A leucine on one strand of the target, a ThiS family protein from Eubacteriales, lay amid the aromatic side chains of the starting antibody Fv. All structures and binding changes here came from a model's predictions for each variant, and none was measured.

Target: MSKIFYYGALREITGRKEEVFDIHDVKGCLASIRVKYGRLAYKEARRSLITLNGISIVSLDNYRTKVKPEDEVRFLTVCGGG

Starting Fv: VH: QVQLQESGPGLVKPSETLSLTCTVSGGSISSGHLFWGWIRQPPGKGLEWIGSIFGSRYPFYNPSLKSRVTISVDTSKNQFSLKMNSMTAADTAVYYCARDINYKNSRGHYMLLFGFGYWGQGTLVTVSS VL: QSALTQPPSVSGAPGQRVAISCTGSSANISAGNYVHWYQQLPRTAPKLLIYGNSNRPSGVPDRFSGSQSGTSASLVITGLQPEDEADYFCQSLDDIFSQWVFGTGTKVTVL

This is the structural model for those sequences.
Amino acid sequence: MSKIFYYGALREITGRKEEVFDIHDVKGCLASIRVKYGRLAYKEARRSLITLNGISIVSLDNYRTKVKPEDEVRFLTVCGGG
Amino acid sequence: QVQLQESGPGLVKPSETLSLTCTVSGGSISSGHLFWGWIRQPPGKGLEWIGSIFGSRYPFYNPSLKSRVTISVDTSKNQFSLKMNSMTAADTAVYYCARDINYKNSRGHYMLLFGFGYWGQGTLVTVSS
Amino acid sequence: QSALTQPPSVSGAPGQRVAISCTGSSANISAGNYVHWYQQLPRTAPKLLIYGNSNRPSGVPDRFSGSQSGTSASLVITGLQPEDEADYFCQSLDDIFSQWVFGTGTKVTVL
């Protein structure tokens, strides 16, 4: 089971700071969020800067980035300007 | 190594838009996968974070300023910019650009620390009629 | 709501020890977010002094040390020297608003 952390607006939408999912990649994490919290949470999660153990998935394999048991996935929700 | 230099007008009239540019040398904005930020300091006062952008795609703004702030990246010029609308005298400050701390873990992966490792020299922006 | 609290000033004689507190909340320092410290000499840009709670960048003397416990962080200067007279700021991430927050700043005076 892997730990998921929610930041900003996603923390308010989910009502959680953190939770645990049984997932194998970031795409699976996004799917679990959609199933549990619905489309709005999924859209916010997809807009987020996502890290695996403090490393941006942009420098890994993006949504195909593998997630191991006990890994930490963080969703930092961006804010639009203006 | 990495060097940052702010450029833009030193004087802005009330209600006008401030436009500042930070030119980066000794590193690439598009290749770094790093945060790039703007911070300001009113004369004799503390530091206030304005906003940061990760790479070219993930902007984060100070909630108190977000309605009038836009940060953008021009990768072809290796620059990132600040636009701040509706300037008032309260916006008079030294404006700094900065880059996140460069930290690699023991396995060579770049870690995000959400800090400011390198700073420009700052540019004073005065808002006056 | 989003500022880290520091004492406005601390002072010490050369050679003495001074400590600067940085007090936050469960959304920043207690959430496990790193605390960074910056030194700002008069009329200059801030400079990274301590990162990741306790790490010194290359070129920062070992008389500067940082620590974090609970909702607070601390910067300690031992063997205080005249060139340490500056403003010092702590900084951390705040989880609730996904924002970088600075401390209120501390002026260190060398007597």

Numbering is sequential along each chain, with HC and LC marking the antibody's heavy and light chains. That leucine, target L49, met HC F35, F54, Y58 and F60. CDR-H3 lay against target G54 and I55, and CDR-L3 against target Y7, G8 and R11.

## Trial 1

HC P59→K + F60→L: binding was predicted to be far looser than the parent's. In CDR-H2, F60 had spanned target L49, L76 and V78, whereas leucine reached only V78. K59 lost proline's backbone hydrogen bond to target C79, and the pose shifted.

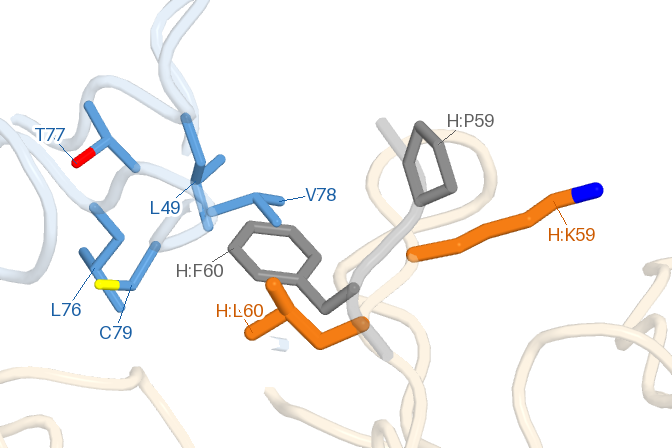
HC P59→K + F60→L near target L49, L76, V78 and C79, with old side chains gray, new ones orange and target residues blue. These views use one predicted model apiece and draw its polar contacts as dashes; only those that persist from model to model count as bonds in the text.

## Trial 2

The HC M111→L + LC S98→I variant was expected to gain affinity, and became the parent. In CDR-L3, serine had only grazed the target, while isoleucine packed against target Y7 and L76, plausibly burying more hydrophobic surface. L111 in CDR-H3 kept target G54 but released I55. LC D95 traded its salt bridge to target R11 for a backbone hydrogen bond to that residue.

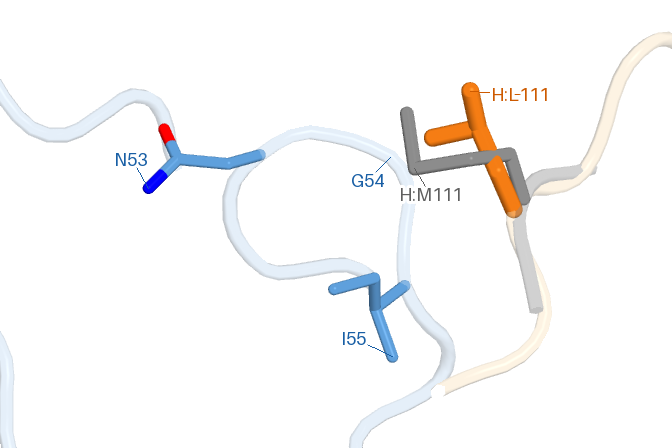
HC M111→L beside target N53, G54 and I55.

## Trial 3

Our model suggested that HC Y58→V + Y61→N greatly hindered recognition. The Y58 ring had covered target S48, L49 and V78, and valine held only V78. Neither residue at HC 61 made steady contact, so the lost ring is the likelier cause.

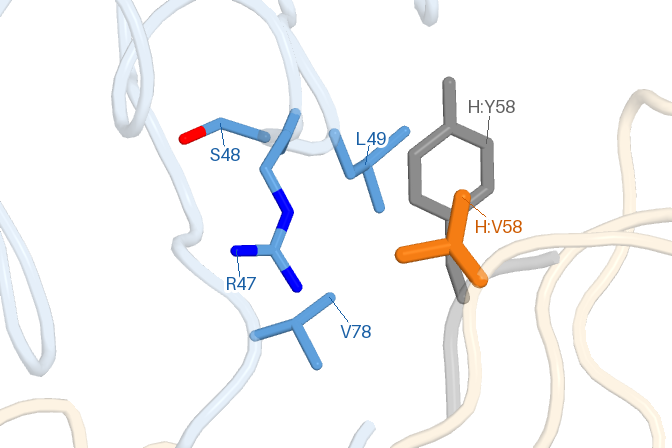
HC Y58→V near target S48, L49 and V78.

## Trial 4

HC H33→S + LC F97→Y: binding was computed to be tighter, and both were carried forward. Y97 kept phenylalanine's contact with target G8 and added packing and a hydrogen bond to target E12, whose carboxylate suits a hydroxyl donor. That may have outweighed the loss of H33's contact with target V58 in CDR-H1.

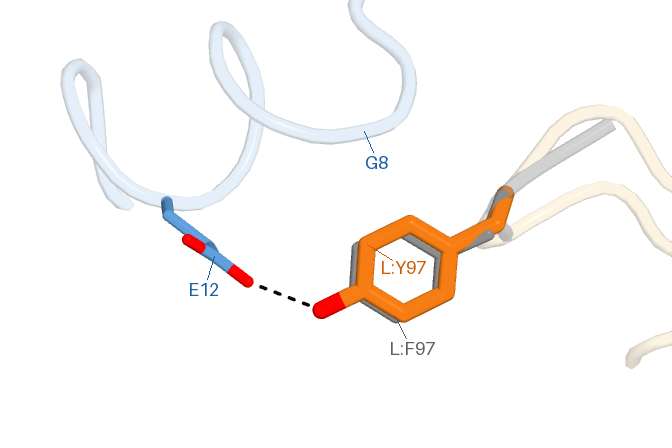
LC F97→Y beside target G8 and E12.

## Trial 5

The HC L111→M + LC Y97→F variant was predicted to lose much of the parent's affinity. Methionine regained target I55, but phenylalanine left target G8 and could not hydrogen-bond to E12. HC F60 also slipped off target L49. Both mutations were reversions, so their effects cannot be separated.

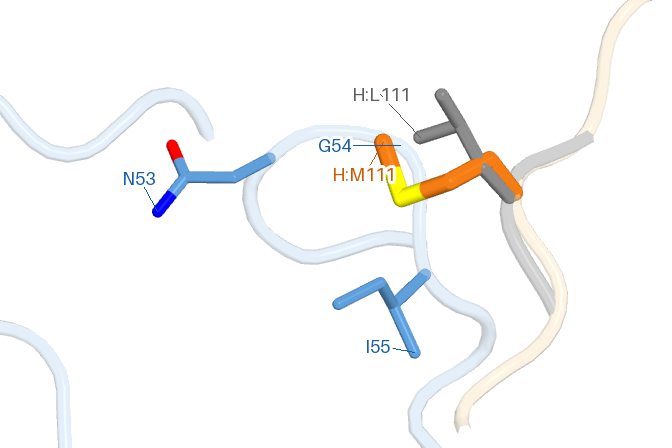
HC L111→M beside target N53, G54 and I55.

## Trial 6

The model suggested that HC P59→I + F60→M strongly impaired recognition. Position 59 only brushed the target before and after. Methionine, like leucine earlier, kept target V78 but lost L49 and L76, hinting that this patch needs a ring's breadth as well as hydrophobicity.

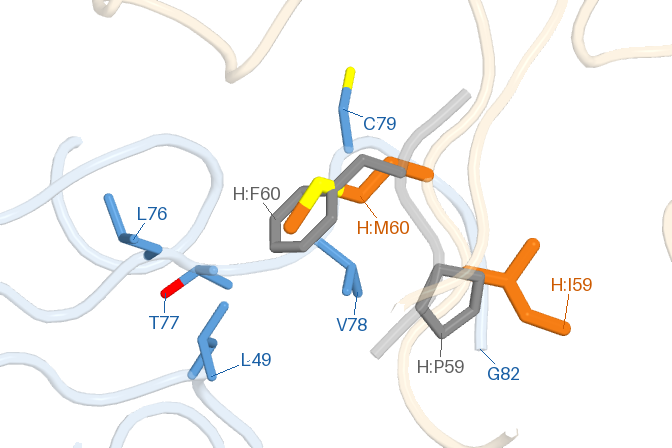
HC P59→I + F60→M near target L49, L76, V78 and C79.

## Trial 7

HC Y58→D + F60→L + L111→K: predicted binding was far looser. With both rings gone, these CDR-H2 positions retained only target V78, while K111 still lay against target G54. HC R57 gained backbone partners in target R47 and S48 and packed on L49, apparently without making up the loss.

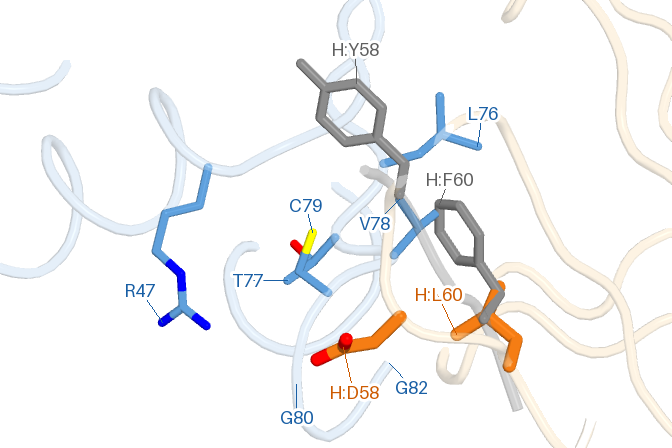
HC Y58→D + F60→L near target R47, L76 and V78.

## Trial 8

The HC P59→R + LC Y97→S variant was expected to lose affinity. Serine, much shorter than tyrosine, gave up target G8 and E12, and arginine merely grazed target V78. HC F60, though unchanged, lost target L49 and L76, which may also have mattered.

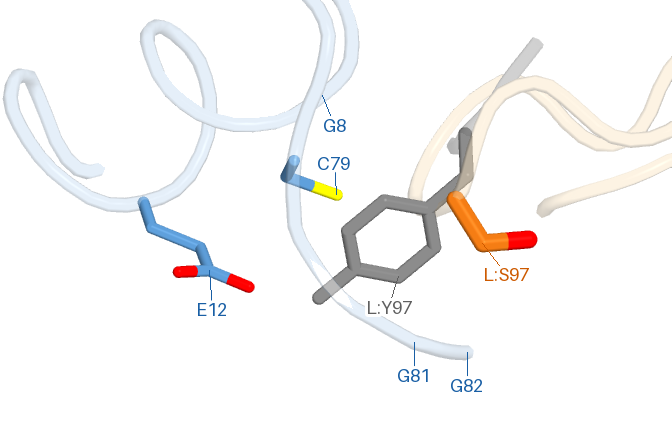
LC Y97→S with target G8, E12 and C79.

## Trial 9

Our model suggested that HC Y58→E + Y61→E severely hindered recognition. Neither glutamate held the target, and a carboxylate is a poor substitute for a ring lying across target L49 and V78. Farther off, LC Y97 lost its hydrogen bond to target E12.

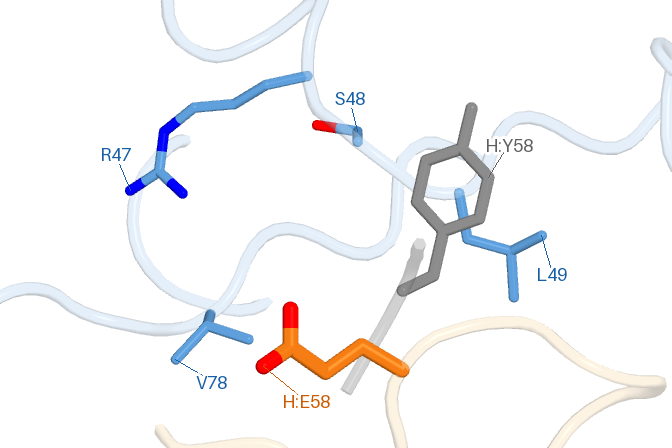
HC Y58→E near target S48, L49 and V78.

## Trial 10

HC S33→H + N102→G + LC D95→G: binding was predicted to tighten, making this the new parent. The restored histidine packed against target V58 and S59. G95 shed aspartate's contact with target Y7 and its salt bridge, by then to K17, but kept the backbone hydrogen bond to R11. HC 102 had no steady contact either way. The histidine offers the simplest explanation, though it was not tested alone.

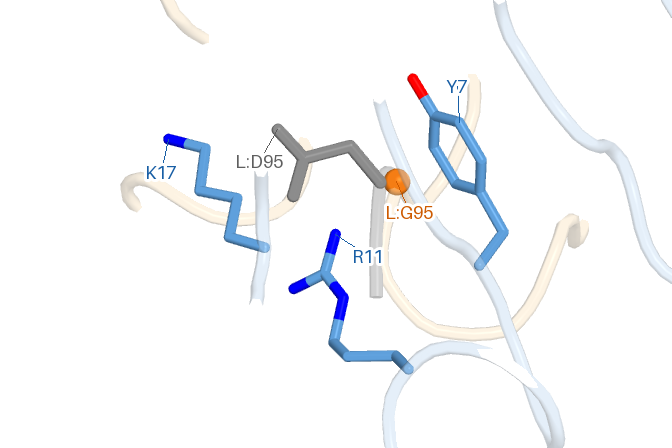
LC D95→G near target Y7, R11 and K17.

## Trial 11

The HC F35→Y + LC G95→F + Y97→N variant was computed to lose affinity. Y35 left target L49, perhaps because its hydroxyl fitted that hydrophobic spot poorly. F95 reached target Y7 but lost the backbone bond to R11. N97 gave up target G8, by then tyrosine's only steady partner.

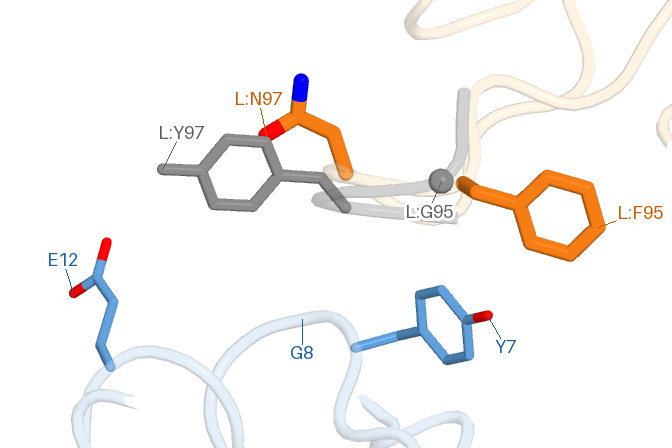
LC G95→F + Y97→N near target Y7, G8 and E12.

## Trial 12

The model suggested that HC F54→T + F60→I + LC Y97→K greatly weakened recognition. T54 lost target L49 and S56, I60 kept only V78, and K97 lost G8. The pose shifted and HC Y58 left target S48 and L49, as though the CDR-H2 rings had been seating the Fv together.

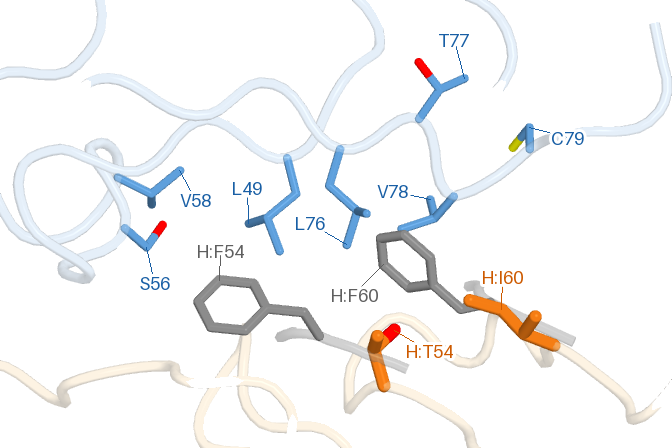
HC F54→T + F60→I near target L49, S56, L76 and V78.

## Trial 13

HC Y58→F + LC S30→G: binding was predicted to be looser. Phenylalanine covered target S48, L49 and V78 just as tyrosine had, and LC 30 in CDR-L1 had no steady contact before or after. The contacts do not explain this result.

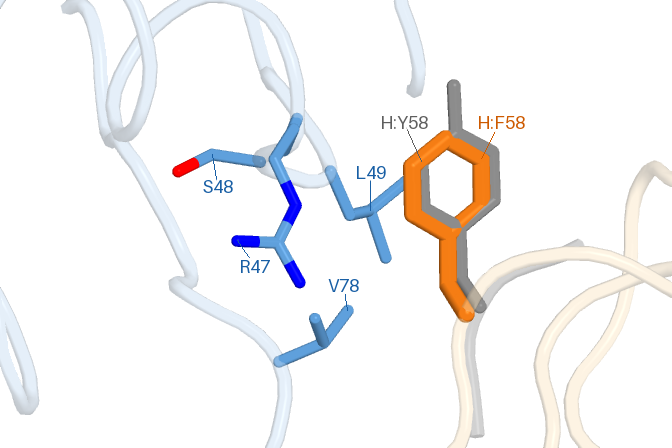
HC Y58→F against target S48, L49 and V78.

## Trial 14

The HC F54→I + L111→N + L112→F variant was expected to lose a great deal of affinity. I54 lost target S56 and scarcely reached L49. In a shifted pose, N111 left target G54 to hydrogen-bond with R74. F112 packed on both of these but lost L112's backbone hydrogen bond to G54, which may have helped position CDR-H3.

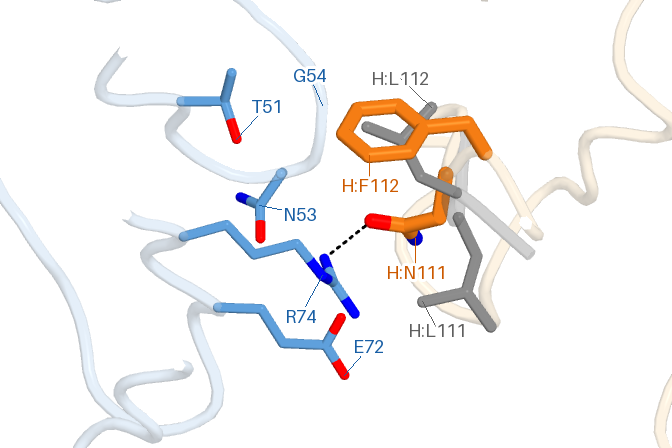
HC L111→N + L112→F near target G54 and R74, with the old binder laid onto the new pose.

## Trial 15

Our model suggested that HC F54→Y + F60→I strongly hindered recognition. Y54 kept target L49 but lost S56, and I60 again held only V78. The pose moved, costing LC G95 its bond to target R11. Keeping a ring at HC 54 was apparently not enough with F60 gone.

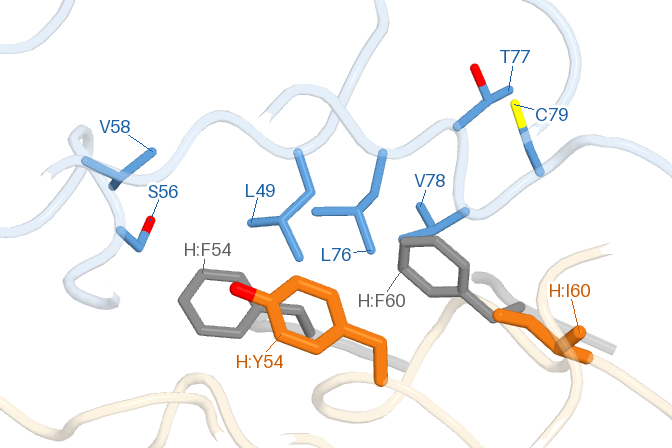
HC F54→Y + F60→I near target L49, S56, L76 and V78.

## Trial 16

HC Y58→F + R107→N: predicted binding was on par with the parent, which was retained. F58 again preserved tyrosine's contacts, and HC 107 in CDR-H3 had no steady partner either way. The Y58 hydroxyl therefore looks dispensable, and the drop in trial 13 may have involved LC S30→G, although neither trial changed HC 58 alone.

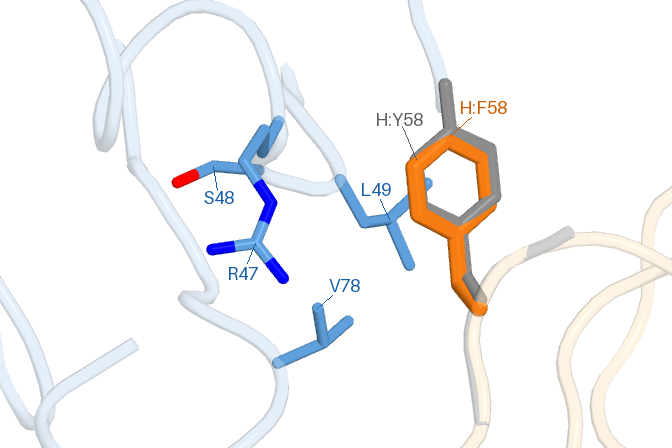
HC Y58→F against target S48, L49 and V78.

## What the target wants

The best design was that of trial 10, with a confidently modelled interface and far better predicted binding than the start. It carried HC N102→G + M111→L + LC D95→G + F97→Y + S98→I.

Final Fv: VH: QVQLQESGPGLVKPSETLSLTCTVSGGSISSGHLFWGWIRQPPGKGLEWIGSIFGSRYPFYNPSLKSRVTISVDTSKNQFSLKMNSMTAADTAVYYCARDIGYKNSRGHYLLLFGFGYWGQGTLVTVSS VL: QSALTQPPSVSGAPGQRVAISCTGSSANISAGNYVHWYQQLPRTAPKLLIYGNSNRPSGVPDRFSGSQSGTSASLVITGLQPEDEADYFCQSLDGIYIQWVFGTGTKVTVL

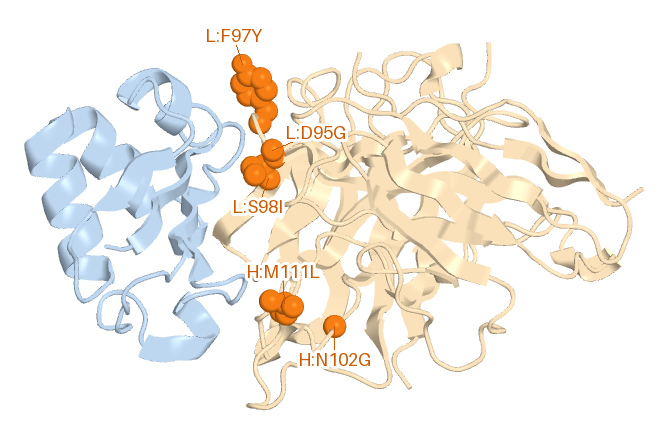
The final complex, with the target pale blue, the binder pale orange and side chains that differ from the start as orange spheres.

Mutations always came in groups, so single assignments remain inferences. Above all, the predictions favor aromatic cover for target L49, L76 and V78: phenylalanine at HC 54 and 60, and tyrosine or possibly phenylalanine at HC 58, supported by HC F35 and F114.

Around that core, they favor a hydrophobic side chain such as isoleucine at LC 98 for target Y7 and L76, tyrosine at LC 97 over target G8, and histidine at HC 33 against target V58 and S59. HC L111 sat against target G54. Backbone hydrogen bonds joined HC P59 to target C79, HC L112 to G54, LC G95 to R11 and LC I96 to G8, while the salt bridges of LC D95 appeared expendable.

The predictions argue most strongly against replacing the rings at HC 54, 58 or 60 with aliphatic, small polar or acidic side chains. Every variant that did so was computed to bind far more weakly, even when new contacts formed elsewhere.